User: The target is a bacterial anti-sigma factor antagonist, and the binder is a nanobody.

Target sequence: MFIKKELSKEQVLLKISLPLDGETAVTFQEYLDELLAGPHKIITFDLTEVKAINSSSLGKILLFRQKLIDQVRTFQIRGCSDQLYSVFKLILFDRIIDIKKERTITI

Starting nanobody: EVQLVESGGGLVQPGGSLRLSCAASGGTISDAIIGWFRQAPGKEREFVAAILTVINYKAYADSVKGRFTISADNSKNTAYLQMNSLKPEDTAVYYCAKLLDSLNYDWGQGTLVTVSS

Predicted complex (target, then binder):
Amino acid sequence: MFIKKELSKEQVLLKISLPLDGETAVTFQEYLDELLAGPHKIITFDLTEVKAINSSSLGKILLFRQKLIDQVRTFQIRGCSDQLYSVFKLILFDRIIDIKKERTITI
Amino acid sequence: EVQLVESGGGLVQPGGSLRLSCAASGGTISDAIIGWFRQAPGKEREFVAAILTVINYKAYADSVKGRFTISADNSKNTAYLQMNSLKPEDTAVYYCAKLLDSLNYDWGQGTLVTVSS
Repeated sequence: MFIKKELSKEQVLLKISLPLDGETAVTFQEYLDELLAGPHKIITFDLTEVKAINSSSLGKILLFRQKLIDQVRTFQIRGCSDQLYSVFKLILFDRIIDIKKERTITI
Repeated sequence: EVQLVESGGGLVQPGGSLRLSCAASGGTISDAIIGWFRQAPGKEREFVAAILTVINYKAYADSVKGRFTISADNSKNTAYLQMNSLKPEDTAVYYCAKLLDSLNYDWGQGTLVTVSS
């Protein structure tokens, strides 16, 4: 399940509770496109419940982040499992994305 | 199940070059994270480089940045590590690995690189 929650006029949270794979790819991209077109300056992902992610979905996250930088907007991850965090460290996403394992808000 | 086979290791003098190959079978690398790791005698396995093949995103350990280049050829289902300006401290068994969607790795068998005069 994808849950988008406006936290303030400046900040939106996307909570993801499904595997990020080929079956969810279209829906995931639709949420990314909606967030890119939206007004919020700070976009936060809660990935705490993401148990599987493919290479294409990691690529979507990276391209999404780049597009937000181009719009002078902030992307951060607040909430991910130890195993997913280890993947982010492997590909050095933690050097370019503000990632914390602790979530910002429980929904 | 993807099987990974490394090749291209060998003995090379300091300052020399080698190109390692990681050929995949039983699955594709075209939508994958492929990593290269190395393990020197008496040391823990360490990260060398990774590629996110779908967008050609590349990451390198600081110790190899500027000297090594990771790449992939989807038509040959093969990833490569071009190693230039090799140093004795690059001596190790080099492994390729594919990150699975389950966040586990499939590992190759390794190929030995020895940099010595």

What is the site like?

Model: It is largely helical, with flanking loops. The target offers hydrophobic L58, L62, V87, L90 and I91 alongside polar S55, S56 and Q83. Numbering is sequential along each chain, not an antibody scheme. Every structure and outcome here is computed, not measured. Each variant is compared with the template, the best design so far.

User: After L52Q and I55L, does predicted binding go down?

Model: Yes, sharply. In the template's CDR2, L52 packs against target L58, and I55 against target G59, L62 and L63. The variant has no reliable pose. Polar glutamine may suit this greasy surface poorly, but either substitution could be responsible.

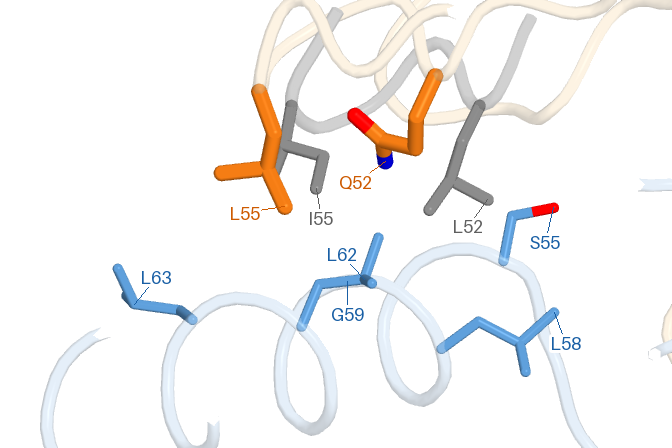
Binder L52Q and I55L near target L58, G59, L62 and L63, with old side chains gray, new ones orange and target residues blue. Dashes in these pictures mark polar contacts in a single prediction; only those that persist from model to model count as bonds in the text.

User: Characterise the outcome of L52A with I55L.

Model: Greatly impaired predicted binding, with no dependable pose. Alanine probably cannot reach target L58, though I55L, shared with the previous variant, could explain both results.

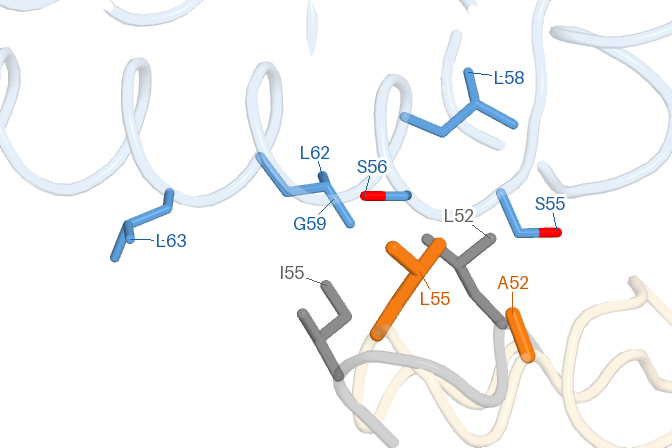
Binder L52A and I55L near target L58, G59, L62 and L63.

User: How would I55F and N104I change engagement with the target?

Model: They weaken predicted engagement and leave the pose uncertain. Phenylalanine may crowd the helix at target G59, while isoleucine cannot make the side-chain hydrogen bond that CDR3's N104 offers target Q83.

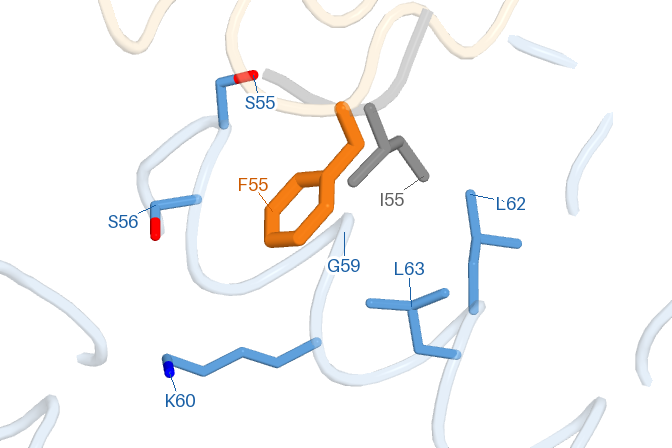
Binder I55F near target G59, L62 and L63.

User: Does predicted binding drop with L52I and Y105F?

Model: No, it stays about level, and the template stands. Binder I52 rests on target F93 instead of L58, and F105 keeps tyrosine's contact with target L90, suggesting the hydroxyl is dispensable. Elsewhere, binder I33 gains target S55, while binder A59 loses target L92.

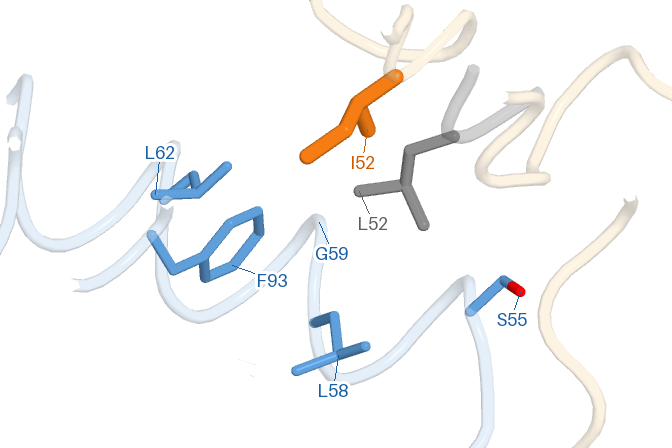
Binder L52I near target L58 and F93.

User: Characterise Y57Q with S102V.

Model: Predicted binding is severely impaired, and no trustworthy pose emerges. Binder Y57 lies against target L62 and F93 and hydrogen-bonds to the target's I91 backbone, so losing its ring is a plausible cause. Binder S102 bonds to target Q83 through its backbone, leaving valine's effect unclear.

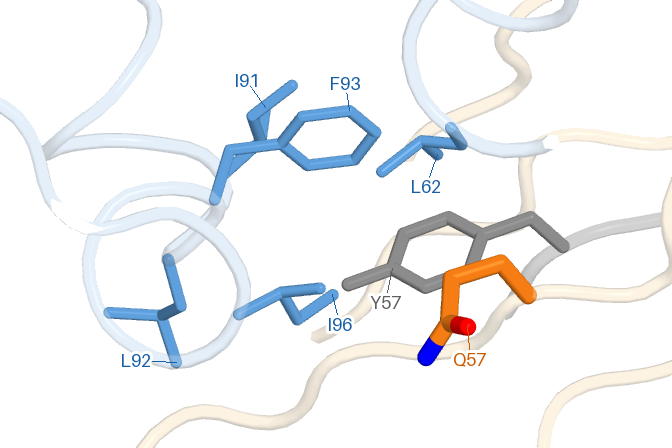
Binder Y57Q near target L62, I91 and F93.

User: How would Y57N, L99M and S102H affect engagement?

Model: They greatly weaken it in the model, which cannot place the binder confidently. Position 57 again loses its ring, but CDR3 changes too, including the leucine touching target V87, so the cause is unresolved.

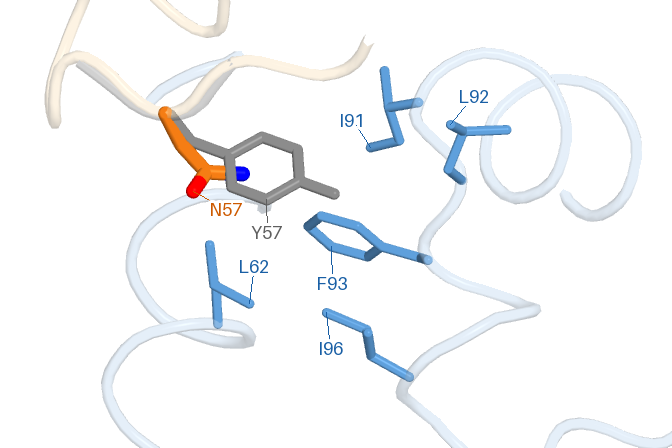
Binder Y57N, laid onto the earlier design's pose, near target L62, I91 and F93.

User: After L52S, L99F and D101S, does predicted binding fall?

Model: Yes, steeply, with no reliable pose. Serine removes hydrophobic bulk beside target L58, and phenylalanine may crowd target V87. Binder D101 pairs backbones with target I53 and touches target N54; serine could in principle keep that pairing.

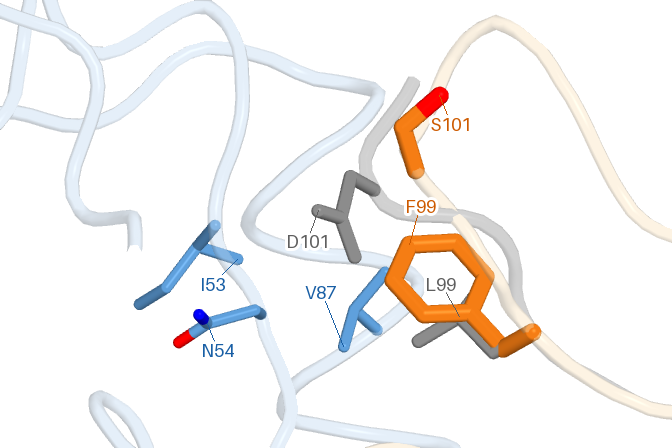
Binder L99F and D101S, laid onto the earlier design's pose, near target I53, N54 and V87.

User: Characterise S102Y with L103I.

Model: Impaired predicted binding. Binder Y102 reaches target K51, A52, Q83 and V87 and takes over D101's backbone bond to target I53. But I103 only grazes target V87, whereas leucine covers target Q83, L84 and V87, and binder L99 loses its contact too. The losses apparently outweigh the gains.

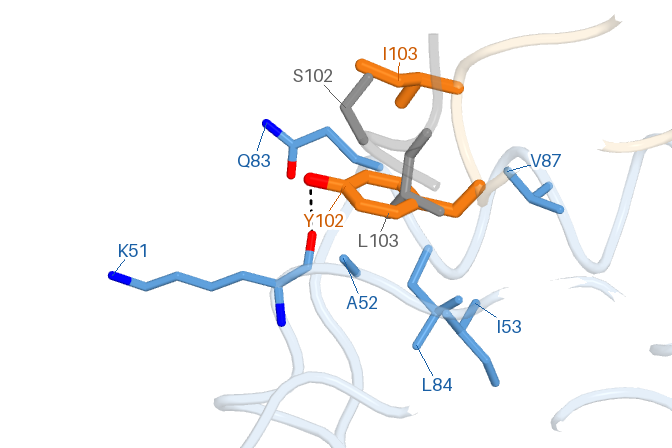
Binder S102Y and L103I near target K51, A52, Q83, L84 and V87.

User: How would D31S and N104S change engagement?

Model: They weaken predicted engagement. In CDR1, D31's hydrogen bond to the target's S56 backbone gives way to a bond from S31's backbone to target S55. Binder S104 loses the hydrogen bond to target Q83. Serine may be too short at either position.

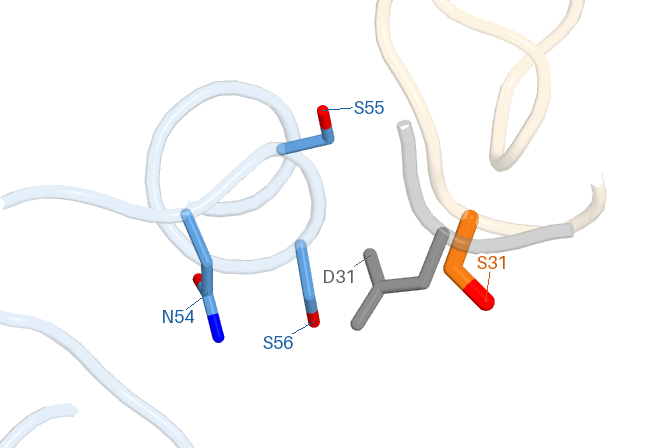
Binder D31S near target S55 and S56.

User: Does predicted binding decline with I33P, L99M and N104R?

Model: Yes, by a lot, and the pose is unresolved. Binder I33 packs against target L58 and I91, and proline could distort the backbone there. The other substitutions alter side chains facing target V87 and Q83, so none can be singled out.

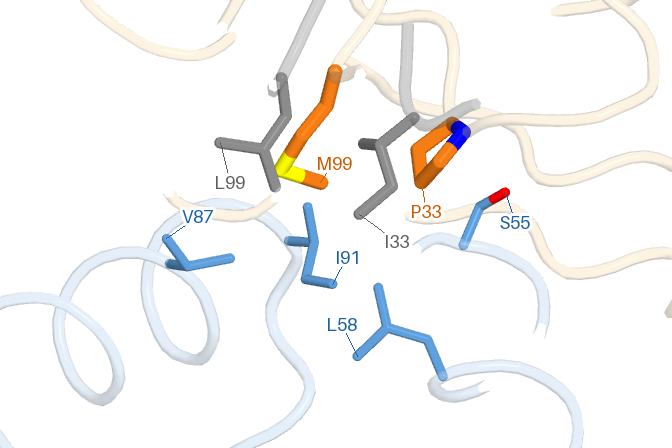
Binder I33P and L99M near target L58, V87 and I91.

User: Characterise I33V, I55V and D101E together.

Model: Improved predicted binding, making this the template. Binder E101 keeps the backbone bond to target I53 and now packs against it as well as N54, despite the like charge of target D21 nearby. Both valines touch less: V33 only brushes the target, and V55 keeps target G59 and L63 but loses L62. Glutamate's reach may help, though no substitution is isolated.

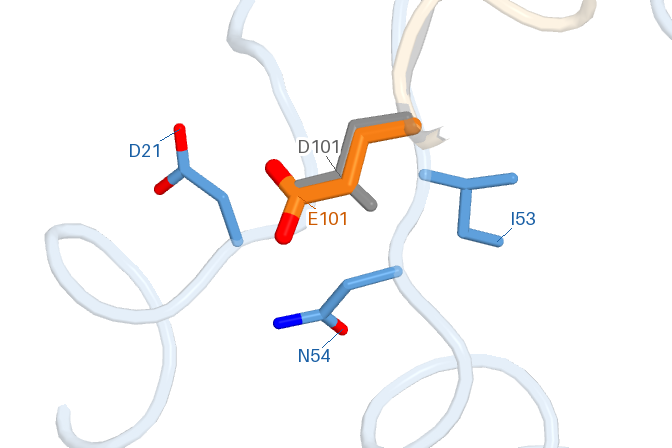
Binder D101E near target D21, I53 and N54.

User: How would A32S, L100K and Y105F change engagement?

Model: Predicted engagement is essentially unchanged, so they are not kept. Binder position 32 bonds to target S55 through its backbone with either residue, position 100 hardly meets target I53 either way, and F105 still rests on target L90.

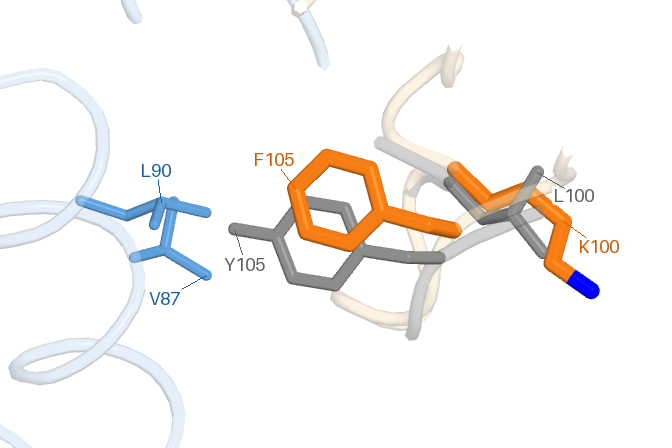
Binder Y105F and L100K, with target V87 and L90.

User: After Y57F and L103S, is predicted binding lower?

Model: Yes, far lower, without a dependable pose. Phenylalanine lacks the hydroxyl to bond with the target's I91 backbone, and serine offers little to cover target L84 and V87. Either loss could matter.

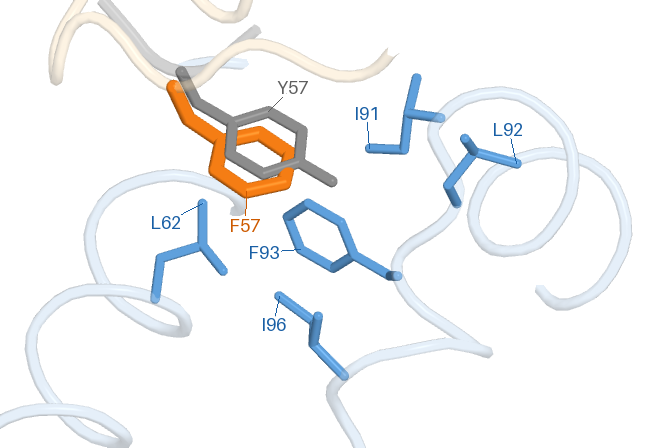
Binder Y57F near target L62, I91, F93 and I96.

User: Characterise L52T with S102N.

Model: Heavily impaired predicted binding. In this template, L52 packs against target S55 and L58; threonine merely skims target L62. Binder N102 keeps the backbone bond to target Q83, but L103 loses its own. Although binder V55 regains target L62, the lost packing at 52 seems the likelier cause.

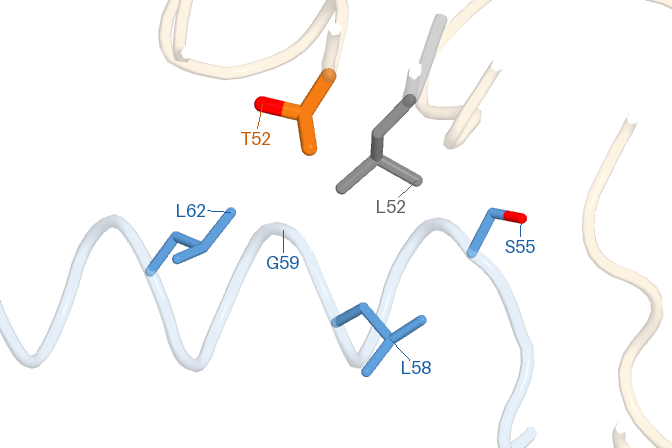
Binder L52T near target S55, L58 and L62.

User: How would Y57W and L103Y change engagement?

Model: They strengthen predicted engagement and join the template. Binder W57 preserves tyrosine's contacts with target L62, F93 and I96 and the I91 backbone bond, presumably through its ring NH. Binder Y103 still covers target Q83, L84 and V87, adds K51, A52 and I53, and hydrogen-bonds to the target's V50 and A52 backbones. Binder positions 102 to 104 lose their hydrogen bonds to target Q83. Y103's wider reach may drive the gain, though W57 could contribute.

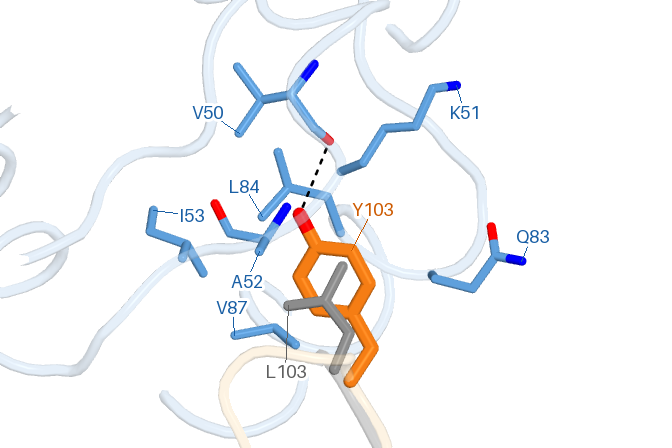
Binder L103Y near target V50, K51, A52, I53, L84 and V87.

User: Does predicted binding go down with L52I and Y103G?

Model: Yes, drastically, and no reliable pose remains. Glycine removes the ring and hydroxyl bridging the target's loop and helix. Since L52I is tolerated in an earlier variant, Y103G is the stronger suspect.

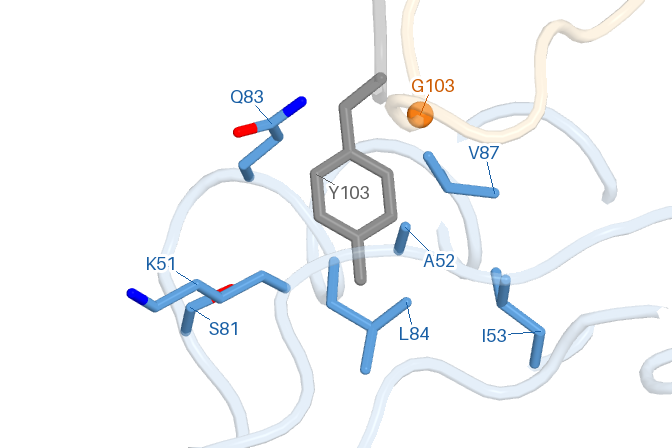
Binder Y103G near target K51, A52, I53, L84 and V87.

User: Characterise D31W with L52V.

Model: Greatly impaired predicted binding, with an uncertain pose. Binder D31 hydrogen-bonds to target S55 and S56, a polar spot where bulky tryptophan probably fits badly. Valine also shortens the side chain facing target L58.

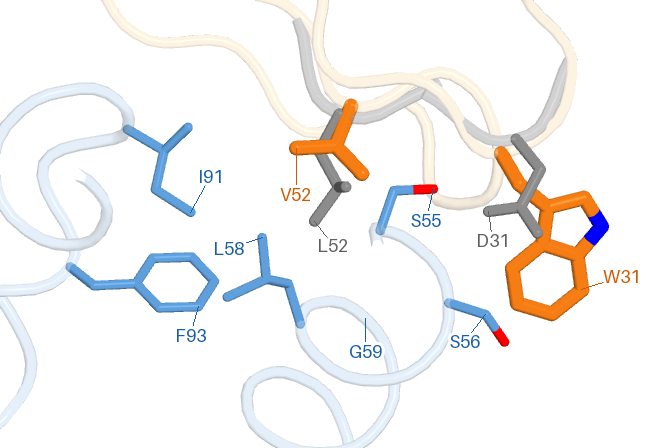
Binder D31W and L52V, laid onto the earlier design's pose, near target S55, S56 and L58.

User: How would A32I, Y103N and Y105F change engagement?

Model: They weaken predicted engagement greatly. Binder N103 bonds to the target's K51 backbone and touches L84 and V87, but covers much less than tyrosine. Binder I32 packs against target S55 instead of bonding to it, and D31 loses its hydrogen bonds. F105 keeps target L90 and adds I91, so the other two substitutions look more costly.

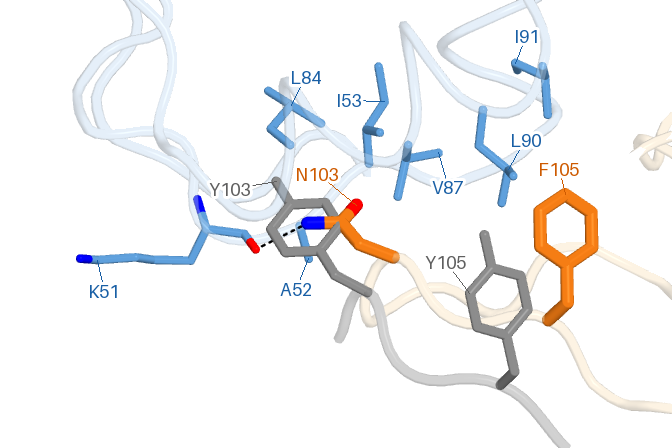
Binder Y103N and Y105F near target K51, L84, V87, L90 and I91.

User: After V54I and S102D, does predicted binding fall?

Model: No, it rises, and this becomes the template. In CDR2, V54 only grazes the target helix, whereas the longer I54 packs against target S56. Binder S102 has no consistent contact, and D102 just brushes target K51. Opposite charges might help, but no salt bridge appears.

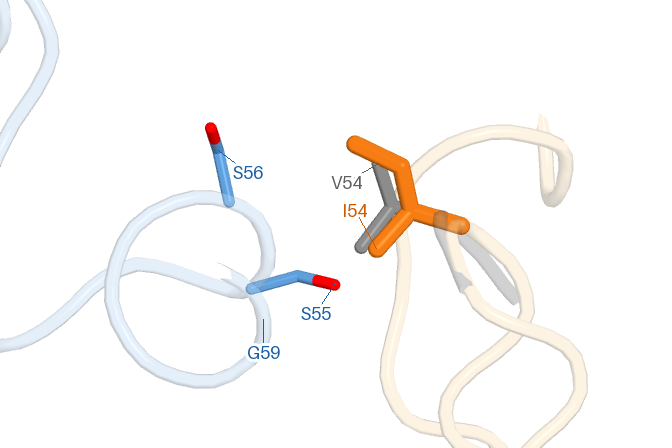
Binder V54I near target S55, S56 and G59.

User: Which design is best overall?

Model: That one, carrying I33V, V54I, I55V, Y57W, D101E, S102D and L103Y. It has a confidently modelled interface and is predicted to bind far better than the start.

Final nanobody: EVQLVESGGGLVQPGGSLRLSCAASGGTISDAVIGWFRQAPGKEREFVAAILTIVNWKAYADSVKGRFTISADNSKNTAYLQMNSLKPEDTAVYYCAKLLEDYNYDWGQGTLVTVSS

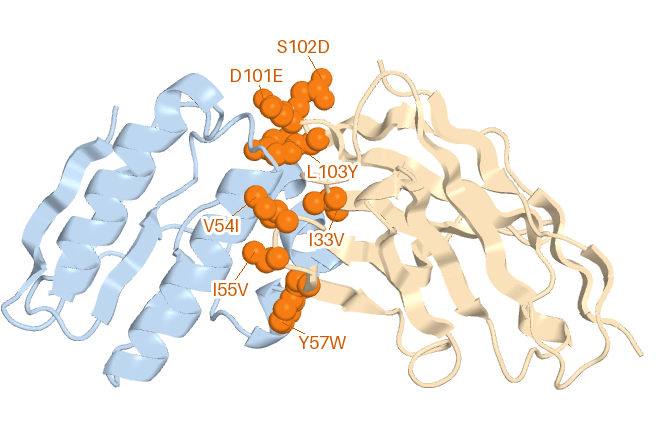
The final complex, with the target pale blue, the binder pale orange and side chains that differ from the start as orange spheres.

User: What does this target want from a binder?

Model: The predictions favor hydrophobic cover edged with hydrogen bonds to the target's backbone. Binder position 57 suits an aromatic hydrogen-bond donor against target L62, F93 and I91. Position 103 suits tyrosine, spanning target V50 to I53, L84 and V87. Position 52 suits leucine near target L58, with isoleucine tolerated.

Binder D31 and A32 hold the target's S55 and S56 patch, supported by I54, and E101 pairs with target I53. Binder F37, F47 and Y105 surround target L90, L99 meets target V87, and framework D62 forms a salt bridge with target R95, although not all of these are varied.

The predictions disfavor variants with small or polar residues at 52, no ring at 57, small residues at 103, or bulk at 31 and 32. Because substitutions always come in groups, these preferences remain inferences.